The target was the regulatory protein TetR from Hallella multisaccharivorax, a member of a family of DNA-binding transcriptional repressors. The binder was an antibody Fv, a paired heavy-chain and light-chain variable domain, and its residues are numbered sequentially along each chain.

Target sequence: MRIRNKEEEVFKRILAVARQEFIERGVKKASIRHIAQLSGVALGSIYKYVESKDELLRLVLSPLLDALSGYADLYGTDGKQSLEIFSAYTNPKTTIQEISHIVRLYRAEMKLLLFDTAGTSLQDFMARFNDRMASISIRYLKSMGQKYPELKTDFSPLLMRIVNSGWNAVLLELSLHAELDDREIEDIISGYISFCKGGWKGLMNVNIE

Starting design: VH: EVQLQESGPSLVKPSQTLSLTCSVTGDSLTDEDQSWIRKFPGNKLEYMGYITYEGDAGYHPSLKSRISITRDTSKNQHYLQLSSVTTEDTATYYCANDSLAYWGEGTLVTVSA VL: DIVLTQSPATLSVTPGDSVSLSCRASQSIDDFLHWYQQKSHESPRLLIKYASKLASGIPSRFSGSGSGTDFTLSINSVETEDFGMYFCQQSESSLLTFGGGTKLEIK

Predicted complex (target, then binder):
């Protein structure tokens, strides 16, 4: 029996218990000592992997944080040098599947991130995420304006932030409504994508002649 | 930056109750479980006990009948009470976080008539 | 509870000497042993965590070894700033305990 394999299994157990405790009690009321008791591990086992409850929270939420960051990366990459507005909107099946997967897989983590991170290192994560999304949109529009001078692409950074922050409402509402089945979730995402495409065509003055 | 700071009287008479306050600053540190430790004049350290955010406390067996650790999370403070003190309770008292990574400066409490 | 026995109680050395301090646990605590330094009128300072991991900011002349019940703190080429008390502490139990301490003093 190797110590490394035992430590990896202990770590996975700690994370699973920690996730459940954060969900049930909230971040502030969760206790590392209680997590240790429920995990069946020594108190020192938890502190071997993390220095604080804040770090434990970051580890519990990291799959969601990585999924959101990965979406931002994809969103900014595929739309360059094309009239297809934000290529994620032109390949809606993949986008619908990715967003639906995030919502269903990380519903509880999303609620924690949005409502229960005050005073933690994650309290400003969504604000920084929105800033990143707006910056990506601004860079894309600047590139499109250089390639197609007839398009309107010079918008207020505040407008860009407002338009992109609508996805926060989509993520929030879908996360809060666990009664929705897969088809209902996909229909809502599809409808919002169609709304966004129409809005961007209008803002950019894309002619259909 | 994180900070823990002890406060309370430096002199307590035998048979009285020693009462100390720890004030905690630092965003995530104020939400952690907290501890009390004391150091006797002979340079021996004793872990006295802990308290969770929700107020669950555990105590060193030798102190169990005399010790109480409580917490006011709205003030980011936790409190040590040690009843029926004797001269053997003369020590420097420290508060610390749960992992003992962060310690207060300590406060010397002398028990004397 | 878990009793930690440190030896020797006092160790007198000349700067430049290399020394080893012992901590023995009353039952197996795996690697859940930590070492602290405390100088006069200061709070304890974490040196070694989990038997052998050097804490942040601690000079590399400090090292730790051991597992189970027998643990050693080593100081390679003691410096004048190293004199003071050294304590071991276990985190296997939820009620933490300290060893009795070893005083490192100048010969």
């Amino acid at each position: 029996m190797r110590i490394r394999n035992k430590e990896e299994e202990v770590f996975k157990r700690i994370l699973a218990v920690a996730r459940q405790e954060f969900i049930e009690r909230g971040v502030k009321k969760a206790s590392i000592r209680h997590i240790a008791q429920l995990s069946g591990v020594a108190l020192g086992s938890i502190y071997k992997y993390v220095e604080s409850k804040d770090e434990l929270l970051r580890l519990v939420l990291s799959p969601l944080l990585d999924a959101l960051s990965g979406y931002a990366d994809l969103y900014g990459t595929d739309g360059k040098q094309s009239l297809e507005i934000f290529s994620a909107y032109t390949n809606p099946k993949t986008t619908i599947q990715e967003i639906s997967h995030i919502v269903r897989l990380y519903r509880a983590e999303m609620k924690l991130l949005l409502f229960d991170t005050a005073g933690t290192s994650l309290q400003d994560f969504m604000a920084r995420f929105n800033d990143r999304m707006a910056s990506i949109s601004i860079r894309y529009l600047k590139s499109m304006g250089q390639k197609y001078p007839e398009l309107k692409t010079d918008f207020s950074p505040l407008l860009m932030r407002i338009v992109n922050s609508g996805w926060n409402a989509v993520l929030l509402e879908l996360s809060l409504h666990a009664e929705l089945d897969d088809r209902e979730i996909e229909d809502i995402i599809s409808g919002y994508i169609s709304f966004c495409k129409g809005g961007w065509k209008g803002l950019m003055n894309v002619n259909i002649e | 930056e994180v900070q823990l700071q002890e406060s309370g009287p430096s002199l307590v008479k035998p048979s009285q109750t020693l009462s100390l306050t720890c004030s905690v600053t630092g965003d995530s540190l104020t939400d952690e479980d907290q501890s009390w430790i004391r150091k006797f004049p002979g340079n021996k350290l004793e872990y006295m006990g802990y308290i969770t955010y929700e107020g669950d406390a555990g105590y060193h067996p030798s102190l169990k009948s005399r010790i109480s650790i409580t917490r006011d999370t709205s003030k980011n403070q936790h409190y040590l009470q040690l009843s029926s003190v004797t001269t053997e309770d003369t020590a420097t008292y420290y508060c610390a976080n749960d992992s003992l990574a962060y310690w207060g400066e300590g406060t010397l409490v002398t028990v004397s008539a | 509870d878990i009793v930690l026995t440190q030896s020797p109680a006092t160790l007198s050395v000349t700067p430049g000497d290399s020394v080893s301090l012992s901590c023995r646990a009353s039952q197996s605590i795996d690697d859940f042993l930590h070492w602290y330094q405390q100088k006069s009128h200061e709070s304890p300072r974490l040196l070694i965590k989990y038997a052998s991991k050097l804490a942040s900011g601690i000079p590399s002349r400090f090292s730790g070894s051991g597992s189970g019940t027998d643990f050693t703190l080593s100081i390679n080429s003691v410096e004048t700033e190293d004199f003071g008390m050294y304590f071991c502490q276990q985190s296997e139990s939820s009620l933490l305990t300290f060893g009795g301490g070893t005083k490192l003093e100048i010969k």

The starting design sat on a strongly basic face of the target. Heavy-chain Glu54 and Asp98 formed salt bridges with target Arg25 and Arg33, while heavy-chain Asp31 and light-chain Asp31 paired with target Lys28 and Lys48. Light-chain Tyr50 lay over target Gly44, Tyr47 and Lys48, and its side chain hydrogen-bonded to the backbone of all three. Heavy-chain Asp27 and Ser28 reached the edge of the site, near target Gly119 and Asp54.

All the structures and effects described here were computed; none has been tested at the bench. Each design was compared with the reference, meaning the best design up to that point.

## Design 1: three heavy-chain loop positions and light-chain 91

Looked at heavy-chain p.Asp31Glu + p.Asp33Trp + p.Glu54Asp + light-chain p.Ser91Gln first. Predicted call: greatly reduced binding, so the reference stayed as it was. In the reference, heavy-chain Asp33 hydrogen-bonded to target Ser31 and to the backbone of Arg33, and light-chain Ser91 shared a backbone hydrogen bond with target Gly44. The modelled placement of the new side chains was too uncertain to read contacts from. Bulky, nonpolar Trp33 may have suited that polar spot poorly, but four mutations came together and none can be singled out.

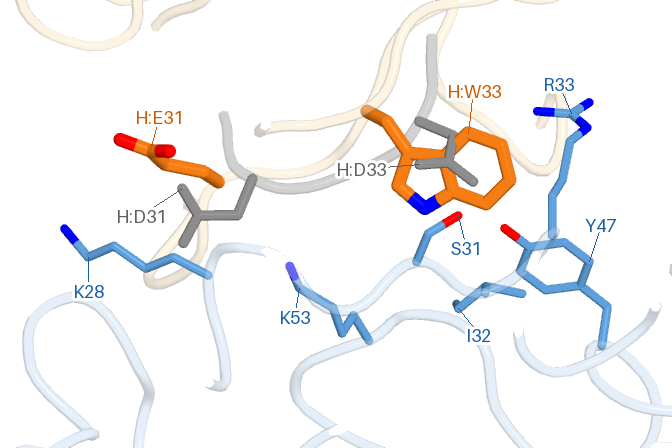
Heavy-chain p.Asp33Trp and p.Asp31Glu near target Lys28, Ser31, Arg33 and Lys53, with the old side chains in gray, the new ones in orange and the target's residues in blue. Here and below, any dashes link polar atoms that lie close in one sampled model; the discussion ignores those that don't recur across predictions.

## Design 2: heavy-chain 52 and 54, light-chain 32 and 50

The computed verdict on heavy-chain p.Thr52Leu + p.Glu54Asp + light-chain p.Phe32Gln + p.Tyr50Gln was much reduced binding, and the reference was kept. Heavy-chain Thr52 had packed on target Ser31, and light-chain Phe32 on target Gly44 and Ser45. Again, no trustworthy placement emerged for the new residues. One likely factor was the loss of both light-chain aromatic rings, since glutamine cannot replace their broad nonpolar surface.

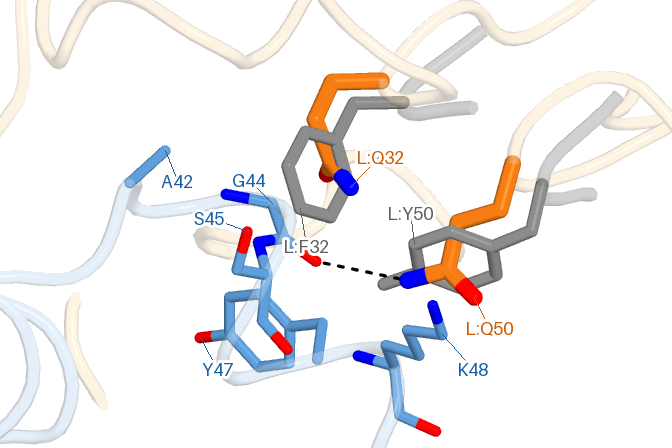
Light-chain p.Tyr50Gln and p.Phe32Gln near target Gly44, Ser45, Tyr47 and Lys48.

## Design 3: heavy-chain 32, 34, 52 and 54

The heavy-chain p.Glu32Asp + p.Gln34Tyr + p.Thr52Ile + p.Glu54Asp form of the binder was predicted to grip the target less tightly, and it was set aside. Asp32 now packed on target Ser52, and Ile52 touched both Ser31 and Arg33. Residue 34 had no steady contact before or after. Asp54 kept the salt bridge with target Arg25 but no longer packed on Lys29, perhaps because its side chain is shorter. Elsewhere, light-chain Lys49 lost its salt bridge with target Glu51, while heavy-chain Ser99 and Tyr102 gained hydrogen bonds to that residue. The model cannot say which change mattered most.

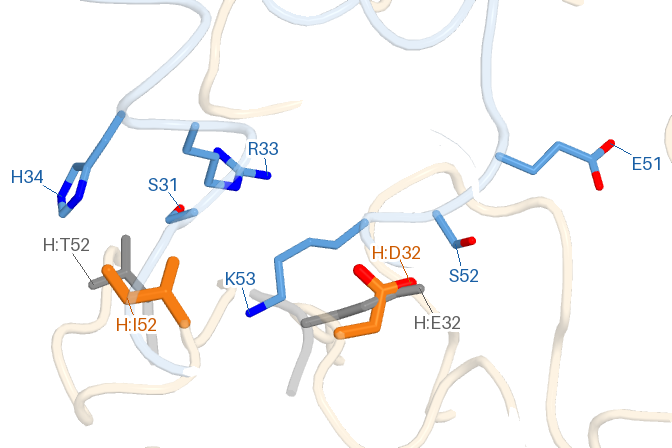
Heavy-chain p.Glu32Asp and p.Thr52Ile near target Ser31, Arg33, Ser52 and Lys53.

## Design 4: heavy-chain 31

The heavy-chain p.Asp31Leu variant was predicted to gain affinity for the target, and it became the new reference. Asp31 had paired its charge with target Lys28. Leu31 gave that up and instead packed on Lys28 and Gly119, while the residue's backbone hydrogen bond to target Lys53 survived. Heavy-chain Asp33 also lost its hydrogen bond to the backbone of Arg33. The likely inference is that nonpolar packing here was worth more than the exposed charge pair.

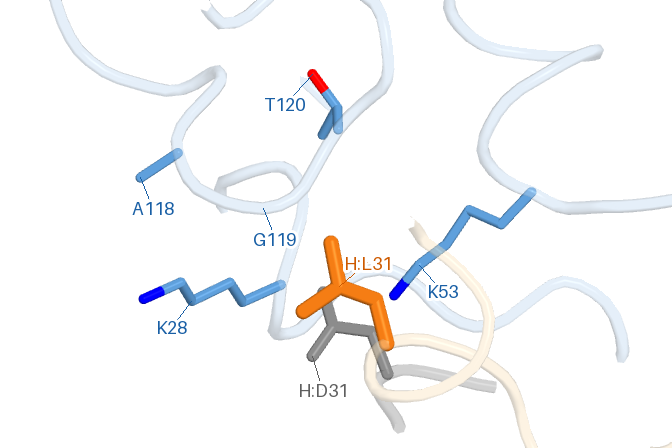
Heavy-chain p.Asp31Leu near target Lys28, Lys53, Gly119 and Thr120.

## Design 5: light-chain 92

Looked at light-chain p.Glu92Lys next. Predicted call: no real change in binding, so the reference was retained. Both the old glutamate and the new lysine only grazed target Ala42 and Leu43. Neither of those residues carries a side-chain charge, which may be why reversing the binder's charge mattered so little.

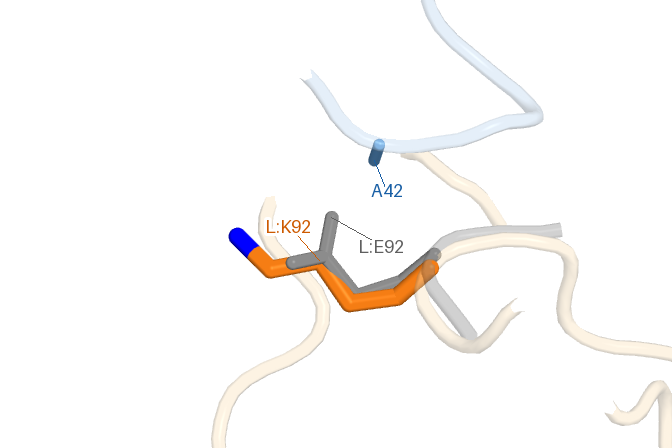
Light-chain p.Glu92Lys near target Ala42.

## Design 6: heavy-chain 28 and 101, light-chain 32 and 91

The computed verdict on heavy-chain p.Ser28Thr + p.Ala101Ser + light-chain p.Phe32Leu + p.Ser91His was improved binding, and all four mutations were carried into the new reference. Thr28 packed on target Asp54, Thr120 and Ser121, though a backbone hydrogen bond with Gly119 was lost. Leu32 kept only the contact with Gly44, giving up Ala42 and Ser45. His91 held its backbone bond to Gly44 and added packing on Leu43, Gly44 and Tyr47. Ser101, like Ala101, had no steady contact. The larger His91 side chain plausibly helped, but the benefit belongs to the group.

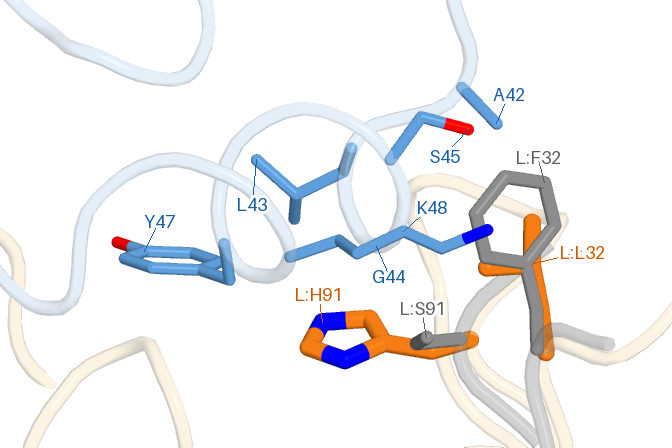
Light-chain p.Phe32Leu and p.Ser91His near target Leu43, Gly44, Ser45 and Tyr47.

## Design 7: heavy-chain 31 and 53, light-chain 92 and 94

The heavy-chain p.Leu31Met + p.Tyr53Phe + light-chain p.Glu92Lys + p.Ser94Asn form of the binder was predicted to grip the target just as tightly, and the reference did not change. Met31 repeated every contact of Leu31, including packing on target Lys28, Gly119 and Thr120. Phe53 packed on Lys28 and Lys29, where Tyr53 had touched only Lys28. Lys92 still only grazed the target, and Asn94 kept the backbone hydrogen bond to Arg33. The flat result fits the close likeness between old and new side chains at heavy-chain 31 and 53.

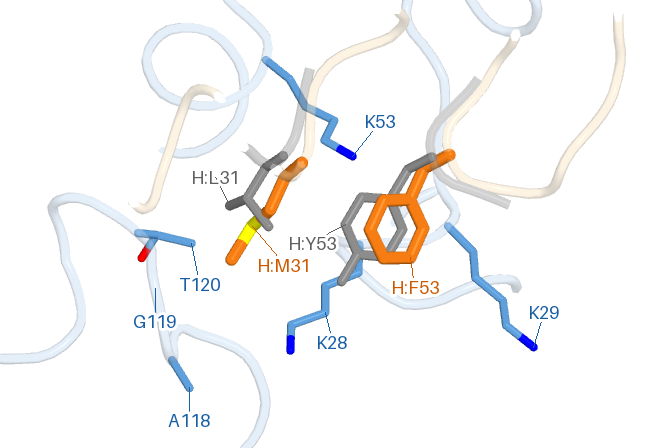
Heavy-chain p.Leu31Met and p.Tyr53Phe near target Lys28, Lys29, Gly119 and Thr120.

## Design 8: light-chain 94

The light-chain p.Ser94Gln variant was predicted to keep the affinity of the reference, which remained in place. The backbone hydrogen bond from residue 94 to target Arg33 persisted, and the longer Gln94 side chain added another to the same arginine. The extra bond may have done little more than replace one that Arg33 would otherwise make with water.

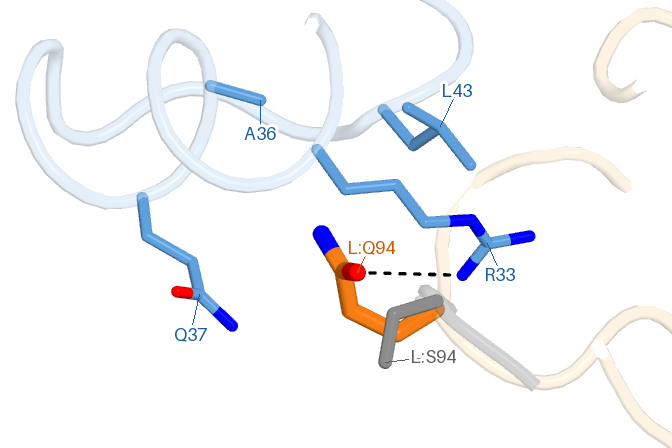
Light-chain p.Ser94Gln near target Arg33 and Leu43.

## Design 9: heavy-chain 50 and 54, light-chain 31 and 50

Looked at heavy-chain p.Tyr50Gln + p.Glu54Gln + light-chain p.Asp31Trp + p.Tyr50Trp. Predicted call: greatly reduced binding, and the reference stood. Heavy-chain Gln50 still packed on target Arg33. Gln54 still touched Lys29 but lost the salt bridge with Arg25, and light-chain Trp31 packed on Lys48 instead of pairing with its charge. Light-chain Trp50 packed on Tyr47 and Lys48 without the three hydrogen bonds Tyr50 had made. Removing two acids from a basic surface probably contributed, though the shares cannot be separated.

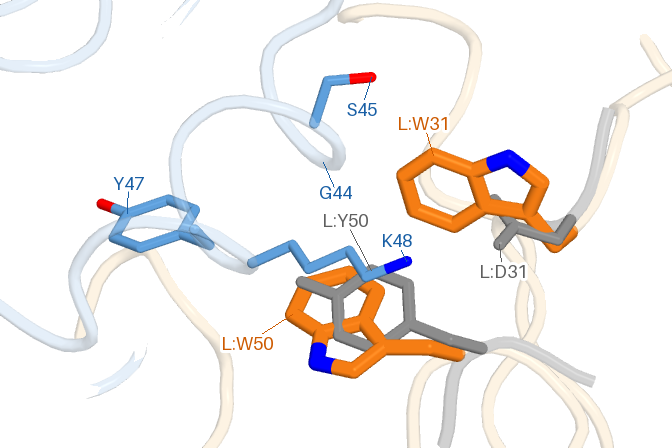
Light-chain p.Tyr50Trp and p.Asp31Trp near target Gly44, Tyr47 and Lys48.

## Design 10: heavy-chain 27

The computed verdict on heavy-chain p.Asp27His was unchanged binding, so the reference was not replaced. Asp27 had only brushed target Gly119, whereas His27 packed on it. Glycine has no side chain to offer, which may explain why the closer contact brought no predicted gain.

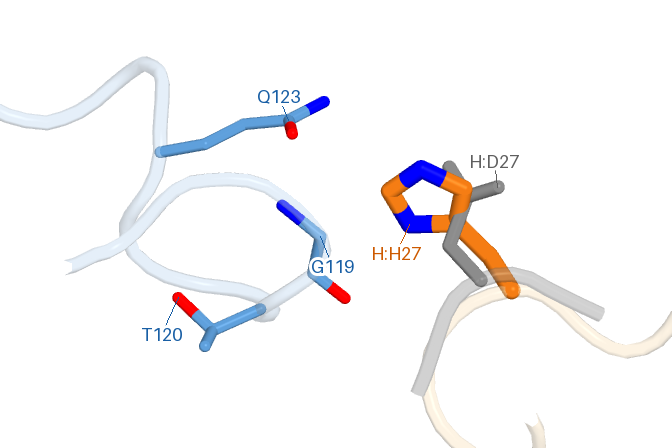
Heavy-chain p.Asp27His near target Gly119 and Thr120.

## Design 11: heavy-chain 28

The heavy-chain p.Thr28Ile form of the binder was predicted to grip the target about as tightly as before, and the reference was kept. Ile28 packed on target Asp54 but lost Thr120 and Ser121. Neighboring heavy-chain Asp27 settled onto Gly119, which may have offset part of that loss.

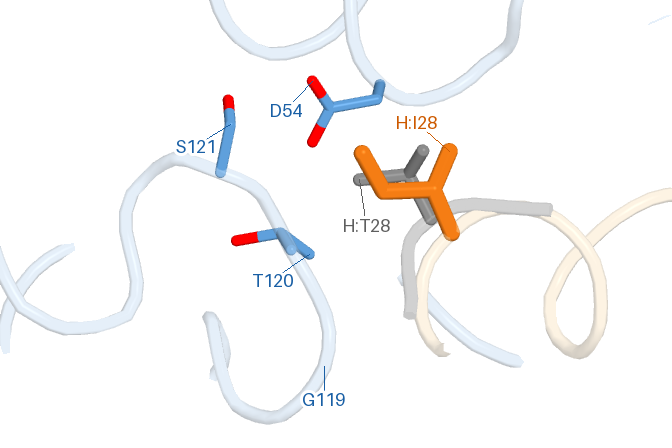
Heavy-chain p.Thr28Ile near target Asp54, Thr120 and Ser121.

## Design 12: light-chain 92

The light-chain p.Glu92Val variant was predicted to hold the affinity of the reference, which carried on unaltered. Val92 packed on target Ala42, where Glu92 had made only glancing contact. Two small side chains share little surface, so a negligible effect is unsurprising.

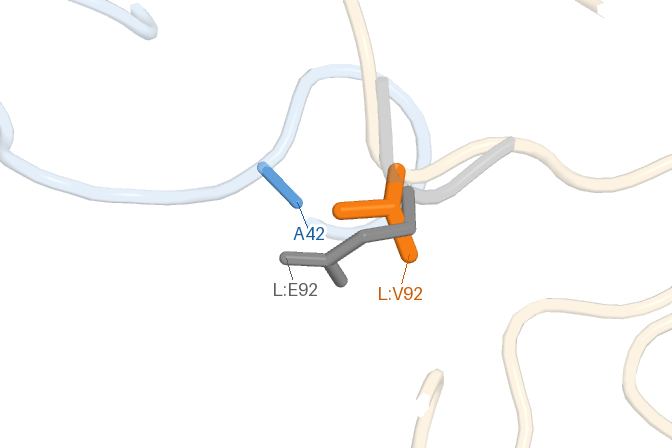
Light-chain p.Glu92Val near target Ala42.

## Design 13: heavy-chain 31, light-chain 91, 92 and 96

Looked at heavy-chain p.Leu31Phe + light-chain p.His91Ser + p.Glu92Lys + p.Leu96Phe. Predicted call: no real change in binding, and the reference stayed. Phe31 kept Leu31's contacts and added target Ala118. Ser91 lost the packing on Leu43, Gly44 and Tyr47 but kept the backbone bond to Gly44. Lys92 again made only slight contact, while Phe96 newly packed on Leu43. Gains from the two larger aromatic residues may have balanced the loss of His91.

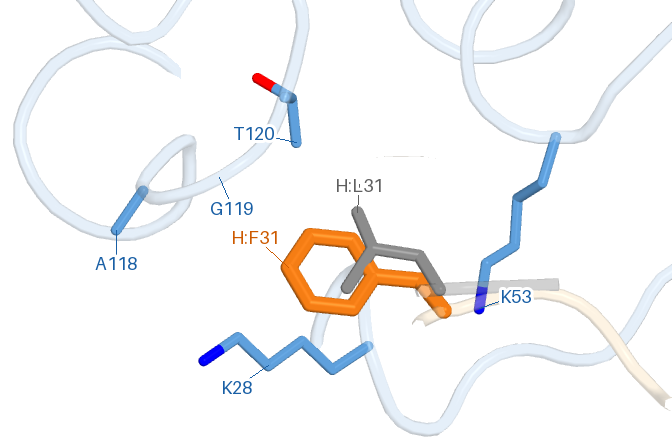
Heavy-chain p.Leu31Phe near target Lys28, Ala118, Gly119 and Thr120.

## Design 14: heavy-chain 27 and 31, light-chain 32 and 50

The computed verdict on heavy-chain p.Asp27Ser + p.Leu31Gly + light-chain p.Leu32Asn + p.Tyr50Phe was much reduced binding, and the reference was left unchanged. Gly31 kept the backbone bond to target Lys53 but lost all side-chain packing. Ser27 had no steady contact, and Asn32 gained a hydrogen bond to Ser45. Phe50 packed on Gly44, Tyr47 and Lys48 yet lost Tyr50's hydrogen bonds to their backbones, as expected without the hydroxyl group. That loss and the missing Leu31 side chain are the likeliest causes, but they were not tested apart.

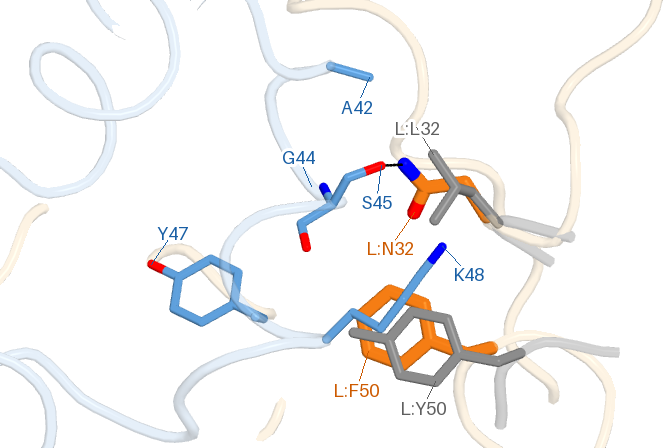
Light-chain p.Tyr50Phe and p.Leu32Asn near target Gly44, Ser45, Tyr47 and Lys48.

## The final design

The best design was the reference set by Design 6. It combined heavy-chain p.Ser28Thr + p.Asp31Leu + p.Ala101Ser with light-chain p.Phe32Leu + p.Ser91His, and its predicted binding was far better than that of the starting design.

Final design: VH: EVQLQESGPSLVKPSQTLSLTCSVTGDTLTLEDQSWIRKFPGNKLEYMGYITYEGDAGYHPSLKSRISITRDTSKNQHYLQLSSVTTEDTATYYCANDSLSYWGEGTLVTVSA VL: DIVLTQSPATLSVTPGDSVSLSCRASQSIDDLLHWYQQKSHESPRLLIKYASKLASGIPSRFSGSGSGTDFTLSINSVETEDFGMYFCQQHESSLLTFGGGTKLEIK

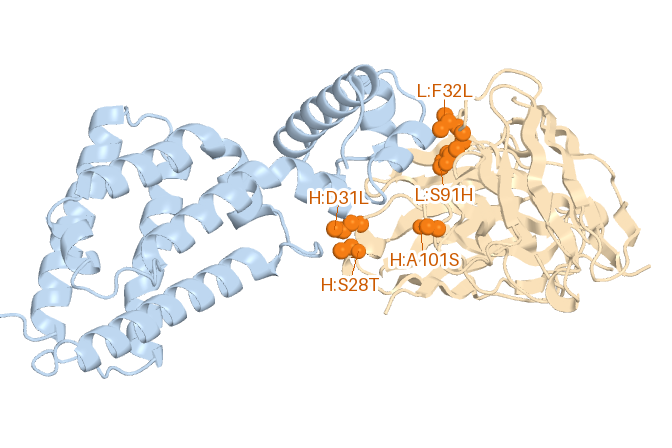
The whole final complex, with the target in pale blue, the binder in pale orange and the side chains that differ from the start as orange spheres.

## What this target wants from a binder

The predictions favor acids facing the target's basic patch. Heavy-chain Glu54 reached Arg25 and Lys29, heavy-chain Asp98 met Arg33, and light-chain Asp31 met Lys48. Every group that altered Glu54, even to aspartate, was predicted to lose affinity, though it was never changed alone and Asp98 was never varied.

Acid was not best everywhere. At heavy-chain 31, leucine beat aspartate in a direct comparison. Methionine and phenylalanine appeared in groups that held level, while glycine appeared in one that fell sharply. A nonpolar side chain that packs on Lys28 and Gly119 is the safer choice.

Light-chain 50 is best kept as tyrosine, which offers both a ring and a hydroxyl. Glutamine, tryptophan and phenylalanine there all came in groups with large predicted losses. At light-chain 32, leucine was accepted within an improved group, whereas the polar replacements came in poor ones. Histidine at light-chain 91 is reasonable but unproven, since a group that returned it to serine held level.

Light-chain 92 and 94 and heavy-chain 27 and 28 tolerated single changes with little predicted effect, so they are poor places to seek large gains. What to avoid is trading away the acids that meet the basic patch, the hydroxyl of light-chain Tyr50 or the nonpolar side chain at heavy-chain 31.